Nanobody variants against a bacterial retroviral aspartyl protease

The target, a retroviral aspartyl protease from bacteria: MGRIFKEIEIEGQPAMALFDSGATYTYVRSPLVSNAARKSVARPVHVLLGGKDVEIRELCIVDGKIEGLDFFTDAVPLDEIGQADGHKLDAIIGATTMEHWEIKLDPKNLELDLEGLKRREFTEF

The starting nanobody, numbered sequentially along its chain: QVQLQESGGGLVQAGGSLRLSCAASGSIEGSWAMGWYRQAPGKEREFVAAISLGGFTKYRDSVKGRFTISRDNAKNTVYLQMNSLKPEDTAVYYCAAGNLWDPDNMDYWGQGTQVTVSS

A model of the two together, with the target as the first chain:
Amino acid sequence: MGRIFKEIEIEGQPAMALFDSGATYTYVRSPLVSNAARKSVARPVHVLLGGKDVEIRELCIVDGKIEGLDFFTDAVPLDEIGQADGHKLDAIIGATTMEHWEIKLDPKNLELDLEGLKRREFTEF
Amino acid sequence: QVQLQESGGGLVQAGGSLRLSCAASGSIEGSWAMGWYRQAPGKEREFVAAISLGGFTKYRDSVKGRFTISRDNAKNTVYLQMNSLKPEDTAVYYCAAGNLWDPDNMDYWGQGTQVTVSS
């Protein structure tokens, strides 16, 4: 079972992304989101990202595309994301984003199930 | 550890075409973005076009519709098809590659190839 890396779009730019159900948050490299509005969080959150302590002090809302399908998400802007399996990363797509859009991972085939994202419809009560 | 070699430059009349090639050698892991830049005498180097591994392209506005960037991932080669050339396209054209998509901060550079467009 391997990690799933896909080229996606974030804010109209290509981005090498790791889809990681073990990550709570979505992270993006700051240059990709220089034009996105930012919101300071009232109480910062501490995470370990690749063994490195990261303090989450702000979020942005970004638009993106996965295989041509539009999505939006809150994201943590970072100057560096790091690398995994020899891939330098522009983004990590975390569990909250994947749950929001019902994106499912197929690690055996290194594929995404994007049927939920394709529907773009949610029933609220 | 990526080495880039440009070819295909030369002298061409205005309205003509040239095709630049850039072969990448060495370890290509992480050479995700490839692109072309140019520098005319007395001017700063400027972005021309870039292409991602997945085929996403970006162009300088002044070359949109006239220039086409493409890549052959099996050959680790990027191309720039330049049509409808104008004298203002005269410059040394540099191939570049980056480990991430960042056209303002490419990691590897070629030596350049001269393109001269005569009127």
């Amino acid at each position: 079972m391997g990690r799933i890396f896909k080229e996606i779009e974030i804010e109209g730019q290509p981005a090498m992304a790791l889809f990681d159900s073990g990550a709570t948050y979505t992270y993006v490299r700051s240059p990709l989101v220089s034009n996105a509005a930012r919101k300071s969080v009232a109480r910062p959150v501490h995470v370990l990202l690749g063994g490195k302590d990261v303090e989450i002090r702000e979020l942005c809302i970004v638009d993106g595309k996965i295989e041509g399908l539009d999505f939006f998400t809150d994201a943590v802007p970072l100057d560096e994301i790091g690398q995994a399996d020899g891939h330098k990363l522009d983004a990590i797509i975390g569990a909250t984003t994947m749950e929001h859009w019902e994106i499912k991972l197929d690690p055996k085939n290194l594929e995404l199930d994007l049927e939920g994202l394709k529907r773009r419809e949610f029933t609220e009560f | 550890q990526v080495q880039l070699q440009e070819s295909g430059g030369g002298l061409v009349q205005a309205g003509g075409s040239l095709r630049l090639s850039c072969a990448a050698s060495g370890s290509i892991e992480g050479s995700w973005a490839m692109g072309w830049y140019r520098q005319a005498p007395g001017k700063e180097r400027e972005f021309v076009a870039a292409i991602s591994l997945g085929g996403f392209t970006k162009y300088r506005d002044s070359v949109k519709g006239r220039f086409t960037i493409s890549r052959d991932n099996a050959k680790n080669t990027v191309y720039l098809q330049m049509n409808s050339l104008k004298p203002e396209d005269t410059a040394v054209y540099y191939c570049a590659a980056g480990n991430l998509w960042d056209p303002d901060n490419m990691d590897y550079w070629g030596q350049g190839t001269q393109v001269t467009v005569s009127s």

Every structure and binding effect described here was computed, not measured.

1. The first step applied F56N/N99T/D102F to the starting design, the initial baseline. Binder F56 in CDR2 had rested on target E9, G12 and P14, while in CDR3, N99 had met target K88 and D102 had grazed target R29. The swaps were predicted to render the binder far less potent and were dropped. No reliable pose emerged, so the loss could not be traced to one contact.

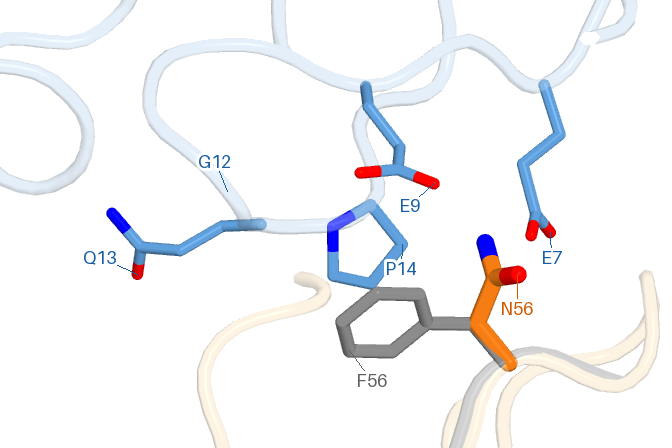
F56N is overlaid on the earlier pose near target E9, G12 and P14, with the old side chain gray, the new one orange and target residues blue. The close-ups each come from a single predicted structure, whose polar contacts are dashed; only those that persist from model to model count as bonds in the text.

2. G54K/F56V changed the same phenylalanine along with binder G54, whose backbone had hydrogen-bonded to target E7. Versus the baseline, this variant was predicted to be much the weaker binder and was set aside. Its placement was uncertain, but lysine may have strained a turn suited to glycine, and valine offered less surface than the ring.

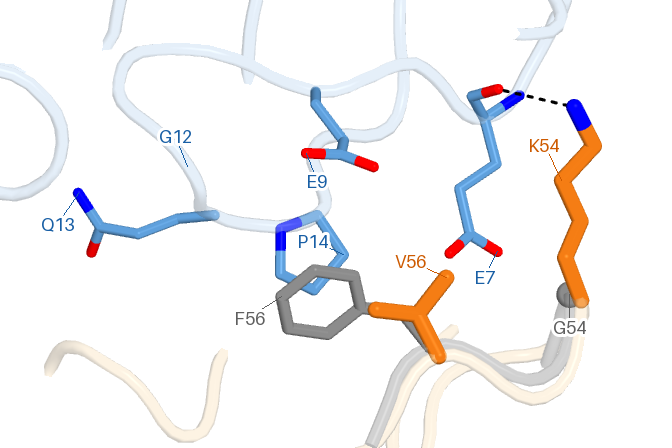
G54K and F56V are shown with target E7, E9, G12 and P14.

3. G54E/F56S again altered the binder residues facing target E7 and the E9, G12 and P14 patch. The computed outcome for engagement was a large loss, and the baseline stood. The model found no settled pose. Glutamate may have been repelled by target E7, and serine was probably too small to cover the patch.

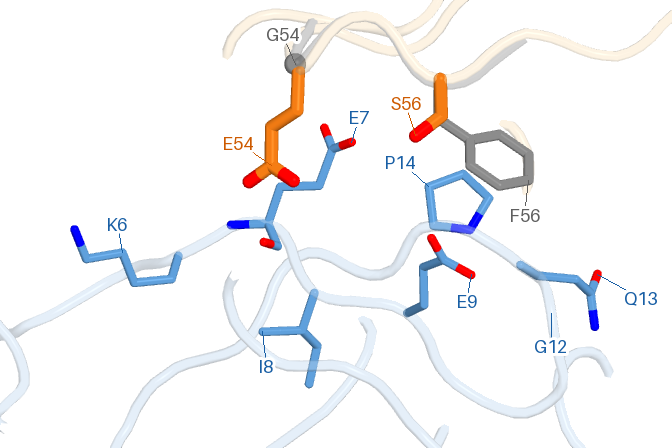
G54E and F56S are superimposed on the earlier pose beside target E7, E9 and P14.

4. F56I/N99D replaced the ring over target P14 and the amide against target K88. The pair left the modelled hold on the target far looser and was discarded. Aspartate could in principle have paired with the lysine, but there was no dependable structure to show it.

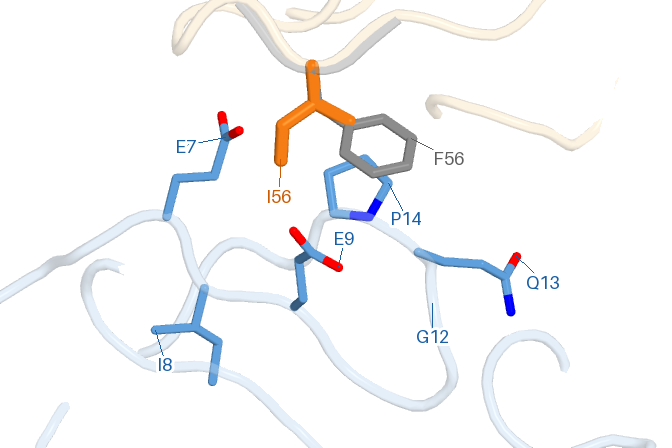
F56I is laid onto the earlier pose near target E9, G12 and P14.

5. W32F/F56L changed two aromatic residues that shared target P14, with binder W32 in CDR1 also touching target E7 and M16. The predicted binding verdict was strongly unfavorable, and the baseline was retained. No clear pose resulted. Both replacements were hydrophobic, which suggested that size or shape mattered as well at one or both sites.

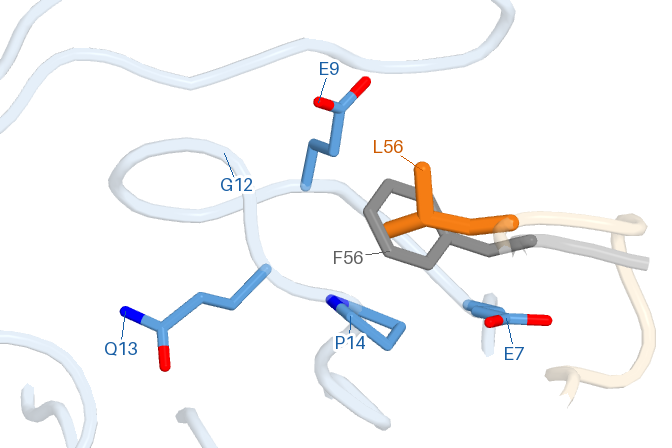
F56L is shown with target E9, G12 and P14.

6. S52A/F56T altered binder S52, which had hydrogen-bonded to target E7 and touched P14, together with the ring on that same proline. If tested, the variant was expected to come out far behind the baseline, so it was not kept. Its pose was unresolved, though losing both the serine hydroxyl and the aromatic face offered a plausible reason.

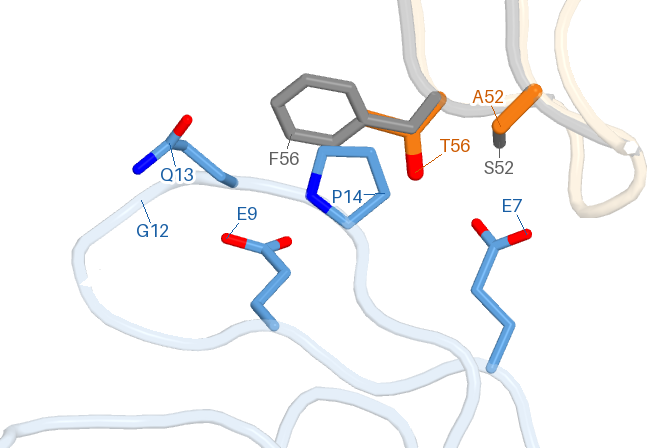
S52A and F56T are overlaid on the earlier pose by target E7, E9 and P14.

7. W32F/N99E exchanged the tryptophan on target E7, P14 and M16 and the asparagine on target K88. The swaps were predicted to render the binder far more potent, and this variant became the baseline. Binder F32 kept the old contacts and added target A15, E99 formed a salt bridge with target K88, and binder L100 reached target D90. A closer ring fit, the charge pair or both may have helped. Since phenylalanine was tolerated here, F56L looked the likelier cause of the loss in step 5.

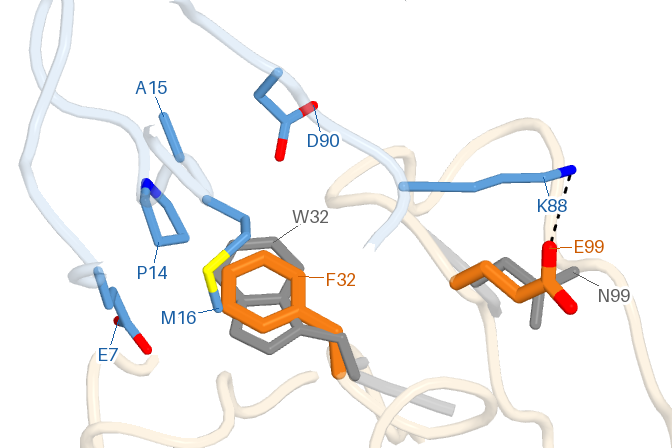
W32F and N99E are shown with target E7, P14, A15, M16 and K88.

8. F32M/S52L/F56L replaced three binder residues gathered around target P14, including the serine bonded to target E7. Versus the new baseline, the variant was computed to be much the weaker binder and was dropped. It could not be placed reliably. Nonaromatic chains may have fitted the proline poorly, and leucine had no hydroxyl to offer the glutamate.

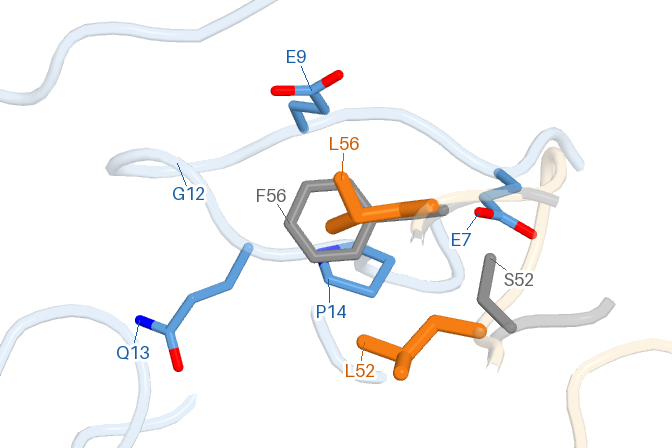
S52L and F56L are superimposed on the earlier pose near target E7, E9 and P14.

9. S52R/L53D put charges where binder S52 had bonded to target E7 and L53 had only brushed it. The predicted outcome for engagement was a large loss, leaving the baseline in place. No trustworthy pose was found. Arginine may have been too long for the serine's niche despite its complementary charge, and aspartate may have repelled target E7.

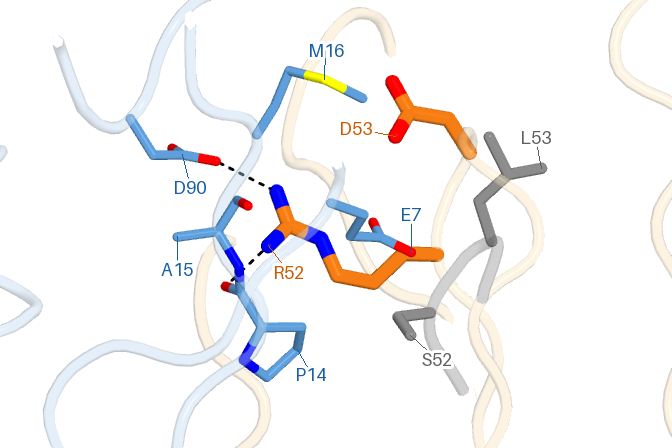
S52R and L53D are shown beside target E7, P14 and M16.

10. F32L/S52N/L100K changed two binder contacts with target E7 and P14, plus L100, which had lain against target R29, K88, L89 and D90. The swaps left the modelled hold far looser and were not adopted. Without a credible pose the cause stayed open, although the new lysine would have faced two basic target residues.

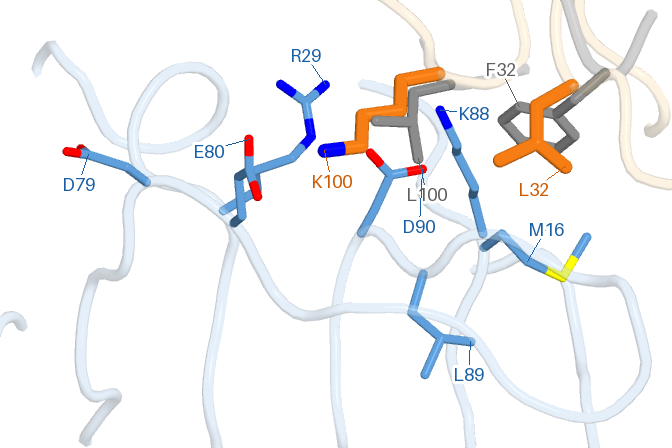
F32L and L100K are laid onto the earlier pose with target M16, R29, K88 and D90.

11. E29S/E99P/L100Y altered binder E29, which had touched target G86 and H87, along with the glutamate bridged to target K88 and the adjacent leucine. The predicted binding verdict was favorable, and all three swaps entered the baseline. Binder S29 made no lasting contact, P99 met target K88 without a salt bridge, and Y100 lay against target R29 and K88. Binder W101 gained contact with target Q13 but lost its backbone hydrogen bond to target R29. The tyrosine ring may have suited the two long cationic side chains, but the contacts alone did not explain the gain.

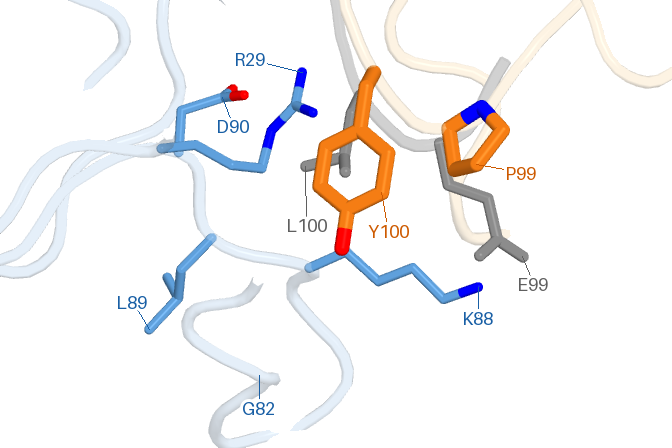
E99P and L100Y are shown with target R29, K88, L89 and D90.

12. L53N/W101V replaced a leucine at the edge of target E7 and the tryptophan resting on target Q13 and P14. In a test, the variant was expected to fall far behind the baseline, and it was set aside. No firm pose emerged. Because binder L53 had made so little contact, removal of the broad indole seemed the likelier cause.

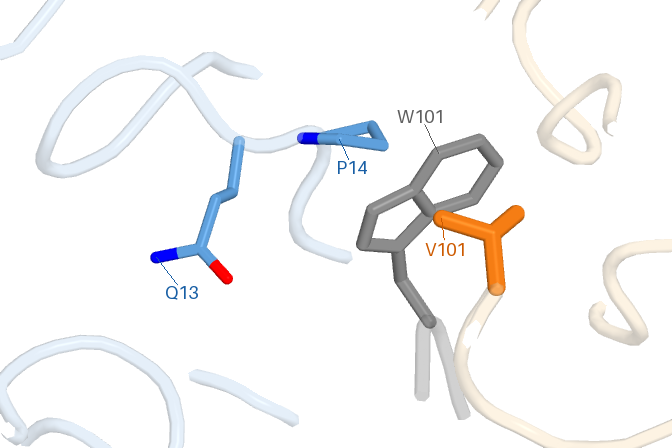
W101V is overlaid on the earlier pose beside target Q13 and P14.

13. F56I/W101S changed two binder rings on target P14, the first also touching target E9 and G12 and the second Q13. The pair was predicted to make the binder far less potent and was discarded. Its position on the target was uncertain, plausibly because much of the aromatic enclosure around the proline was gone.

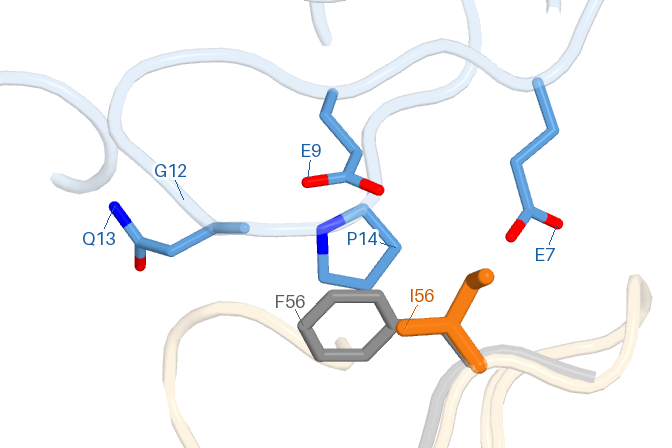
F56I is superimposed on the earlier pose with target E9, G12, Q13 and P14.

14. F32V/G54D exchanged the ring spanning target E7, P14, A15 and M16 and the glycine bonded to target E7. Against the baseline, the variant was modelled as by far the weaker binder and was not retained. No pose was dependable. Valine may have lacked reach, while aspartate may have disturbed the turn or repelled the target glutamate.

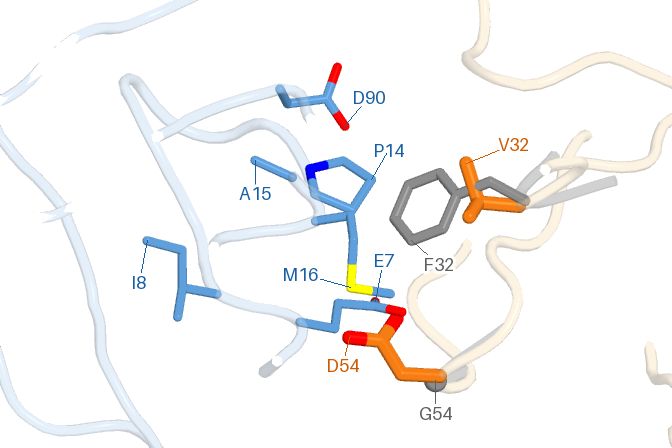
F32V and G54D are laid onto the earlier pose near target E7, P14, A15 and M16.

15. F32K/Y100D put charges in place of that same phenylalanine and the tyrosine on target R29 and K88. The computed outcome for engagement was a large loss, and the baseline stood. Binder K32 turned to target K88, touching it and hydrogen-bonding to its backbone, and formed a salt bridge with target D90. Binder D100 paired with target K88 but sat near the like charge of D90. Binder P99 and W101 lost contact with target K88 and Q13, respectively. The new salt bridges apparently could not repay the lost aromatic packing.

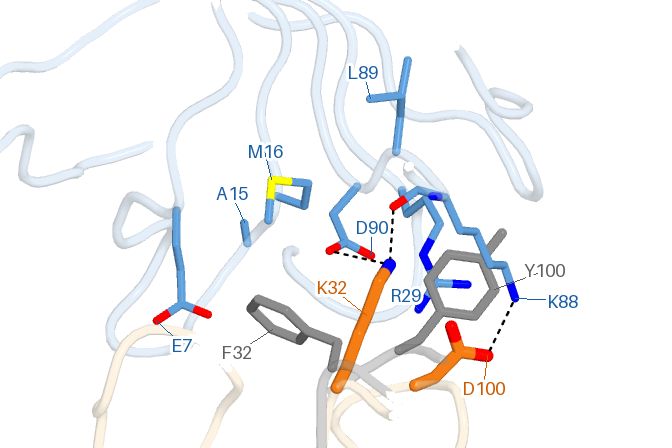
F32K and Y100D are shown with target M16, R29, K88 and D90.

16. L53Y/Y100N/W101P changed the leucine skirting target E7 and the CDR3 rings that had covered target R29, K88, Q13 and P14. The swaps left the predicted hold far looser and were dropped. The model gave no reliable placement. Losing both rings probably removed much of the loop's contact surface, and proline may also have reshaped its backbone.

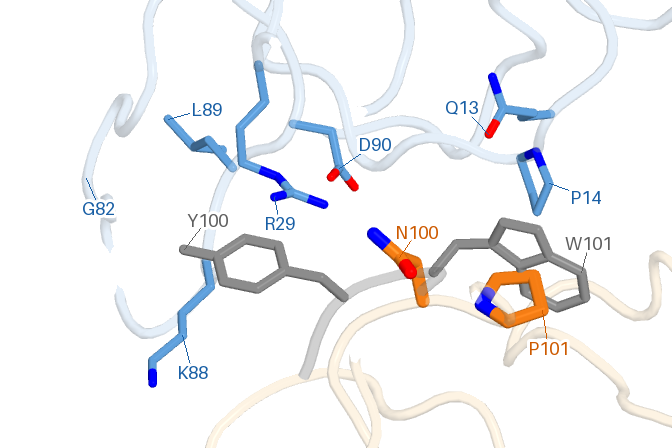
Y100N and W101P are overlaid on the earlier pose by target Q13, P14, R29 and K88.

17. S29T/P99E replaced a binder serine with no steady partner and the proline against target K88. The computed binding verdict was favorable, and the variant became the baseline. Binder T29 touched target G86, and E99 restored the salt bridge to target K88. Binder Y100 also reached target D90, while W101 lost target Q13. The charge pair was a plausible source of the gain, though its effect could not be separated from that of threonine.

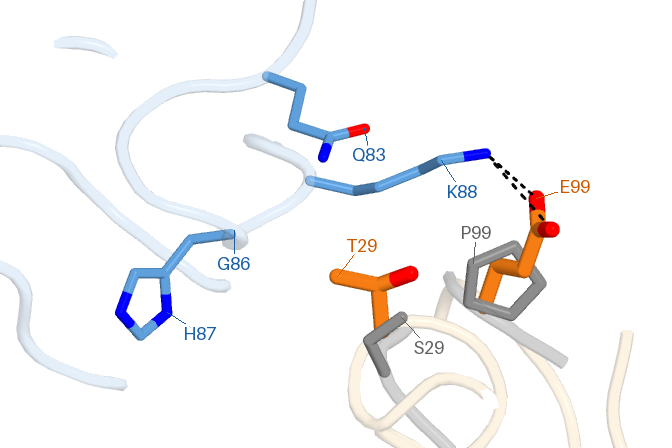
S29T and P99E are shown with target G86, H87 and K88.

18. F32S/L53K/Y100S exchanged the ring on target E7, P14, A15 and M16, the leucine grazing target E7 and M16, and the ring on target R29, K88 and D90. If tested, the variant was expected to come out far behind the baseline, and it was not kept. The pose shifted: binder S32 held no steady contact, K53 and S100 only brushed the target, and E99 no longer packed against target K88. The serines were probably too small to fill the space left by the rings.

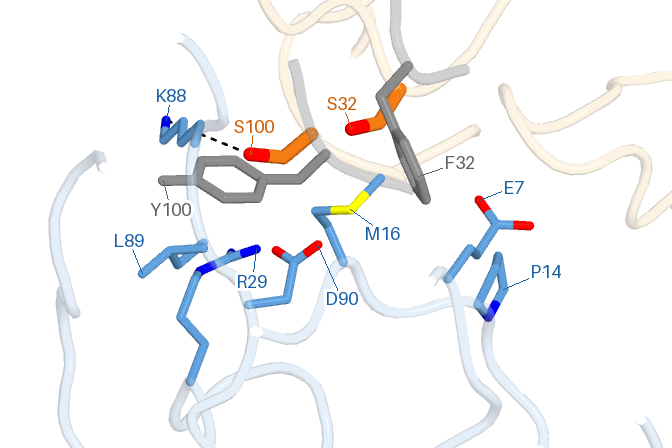
F32S and Y100S are shown with target E7, P14, M16, R29 and K88.

The best design overall was that of step 17, which differed from the start by E29T/W32F/N99E/L100Y and was predicted to bind far better, with a confidently modelled interface.

Its sequence: QVQLQESGGGLVQAGGSLRLSCAASGSITGSFAMGWYRQAPGKEREFVAAISLGGFTKYRDSVKGRFTISRDNAKNTVYLQMNSLKPEDTAVYYCAAGEYWDPDNMDYWGQGTQVTVSS

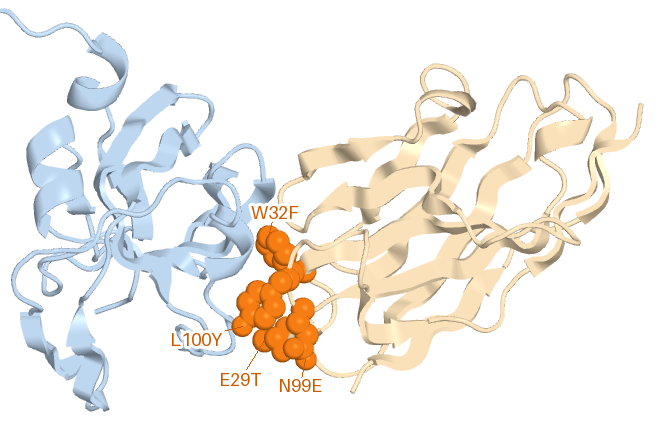
The whole final complex is shown with the target pale blue, the binder pale orange and the side chains that differ from the start as orange spheres.

Because swaps always came in groups, the preference at each position remained an inference. The predictions favored an aromatic enclosure of target P14 by binder F32, F56 and W101, with F32 extending to target A15 and M16. Beside it they favored small residues that hydrogen-bonded to target E7, namely serine at binder position 52 and glycine, through its backbone, at 54. On the patch formed by target R29, K88 and D90, they favored glutamate at binder position 99 to pair with the lysine and tyrosine at 100 to lie across the charged side chains. Threonine at binder position 29 added a contact with target G86, although one improved variant had managed without it or the salt bridge.

The predictions argued against trading the interface rings for aliphatic, small or charged side chains, removing the hydroxyl at binder position 52, or adding bulk or charge at 52 and 54. They favored a salt bridge added alongside the aromatic packing over salt bridges gained at its expense.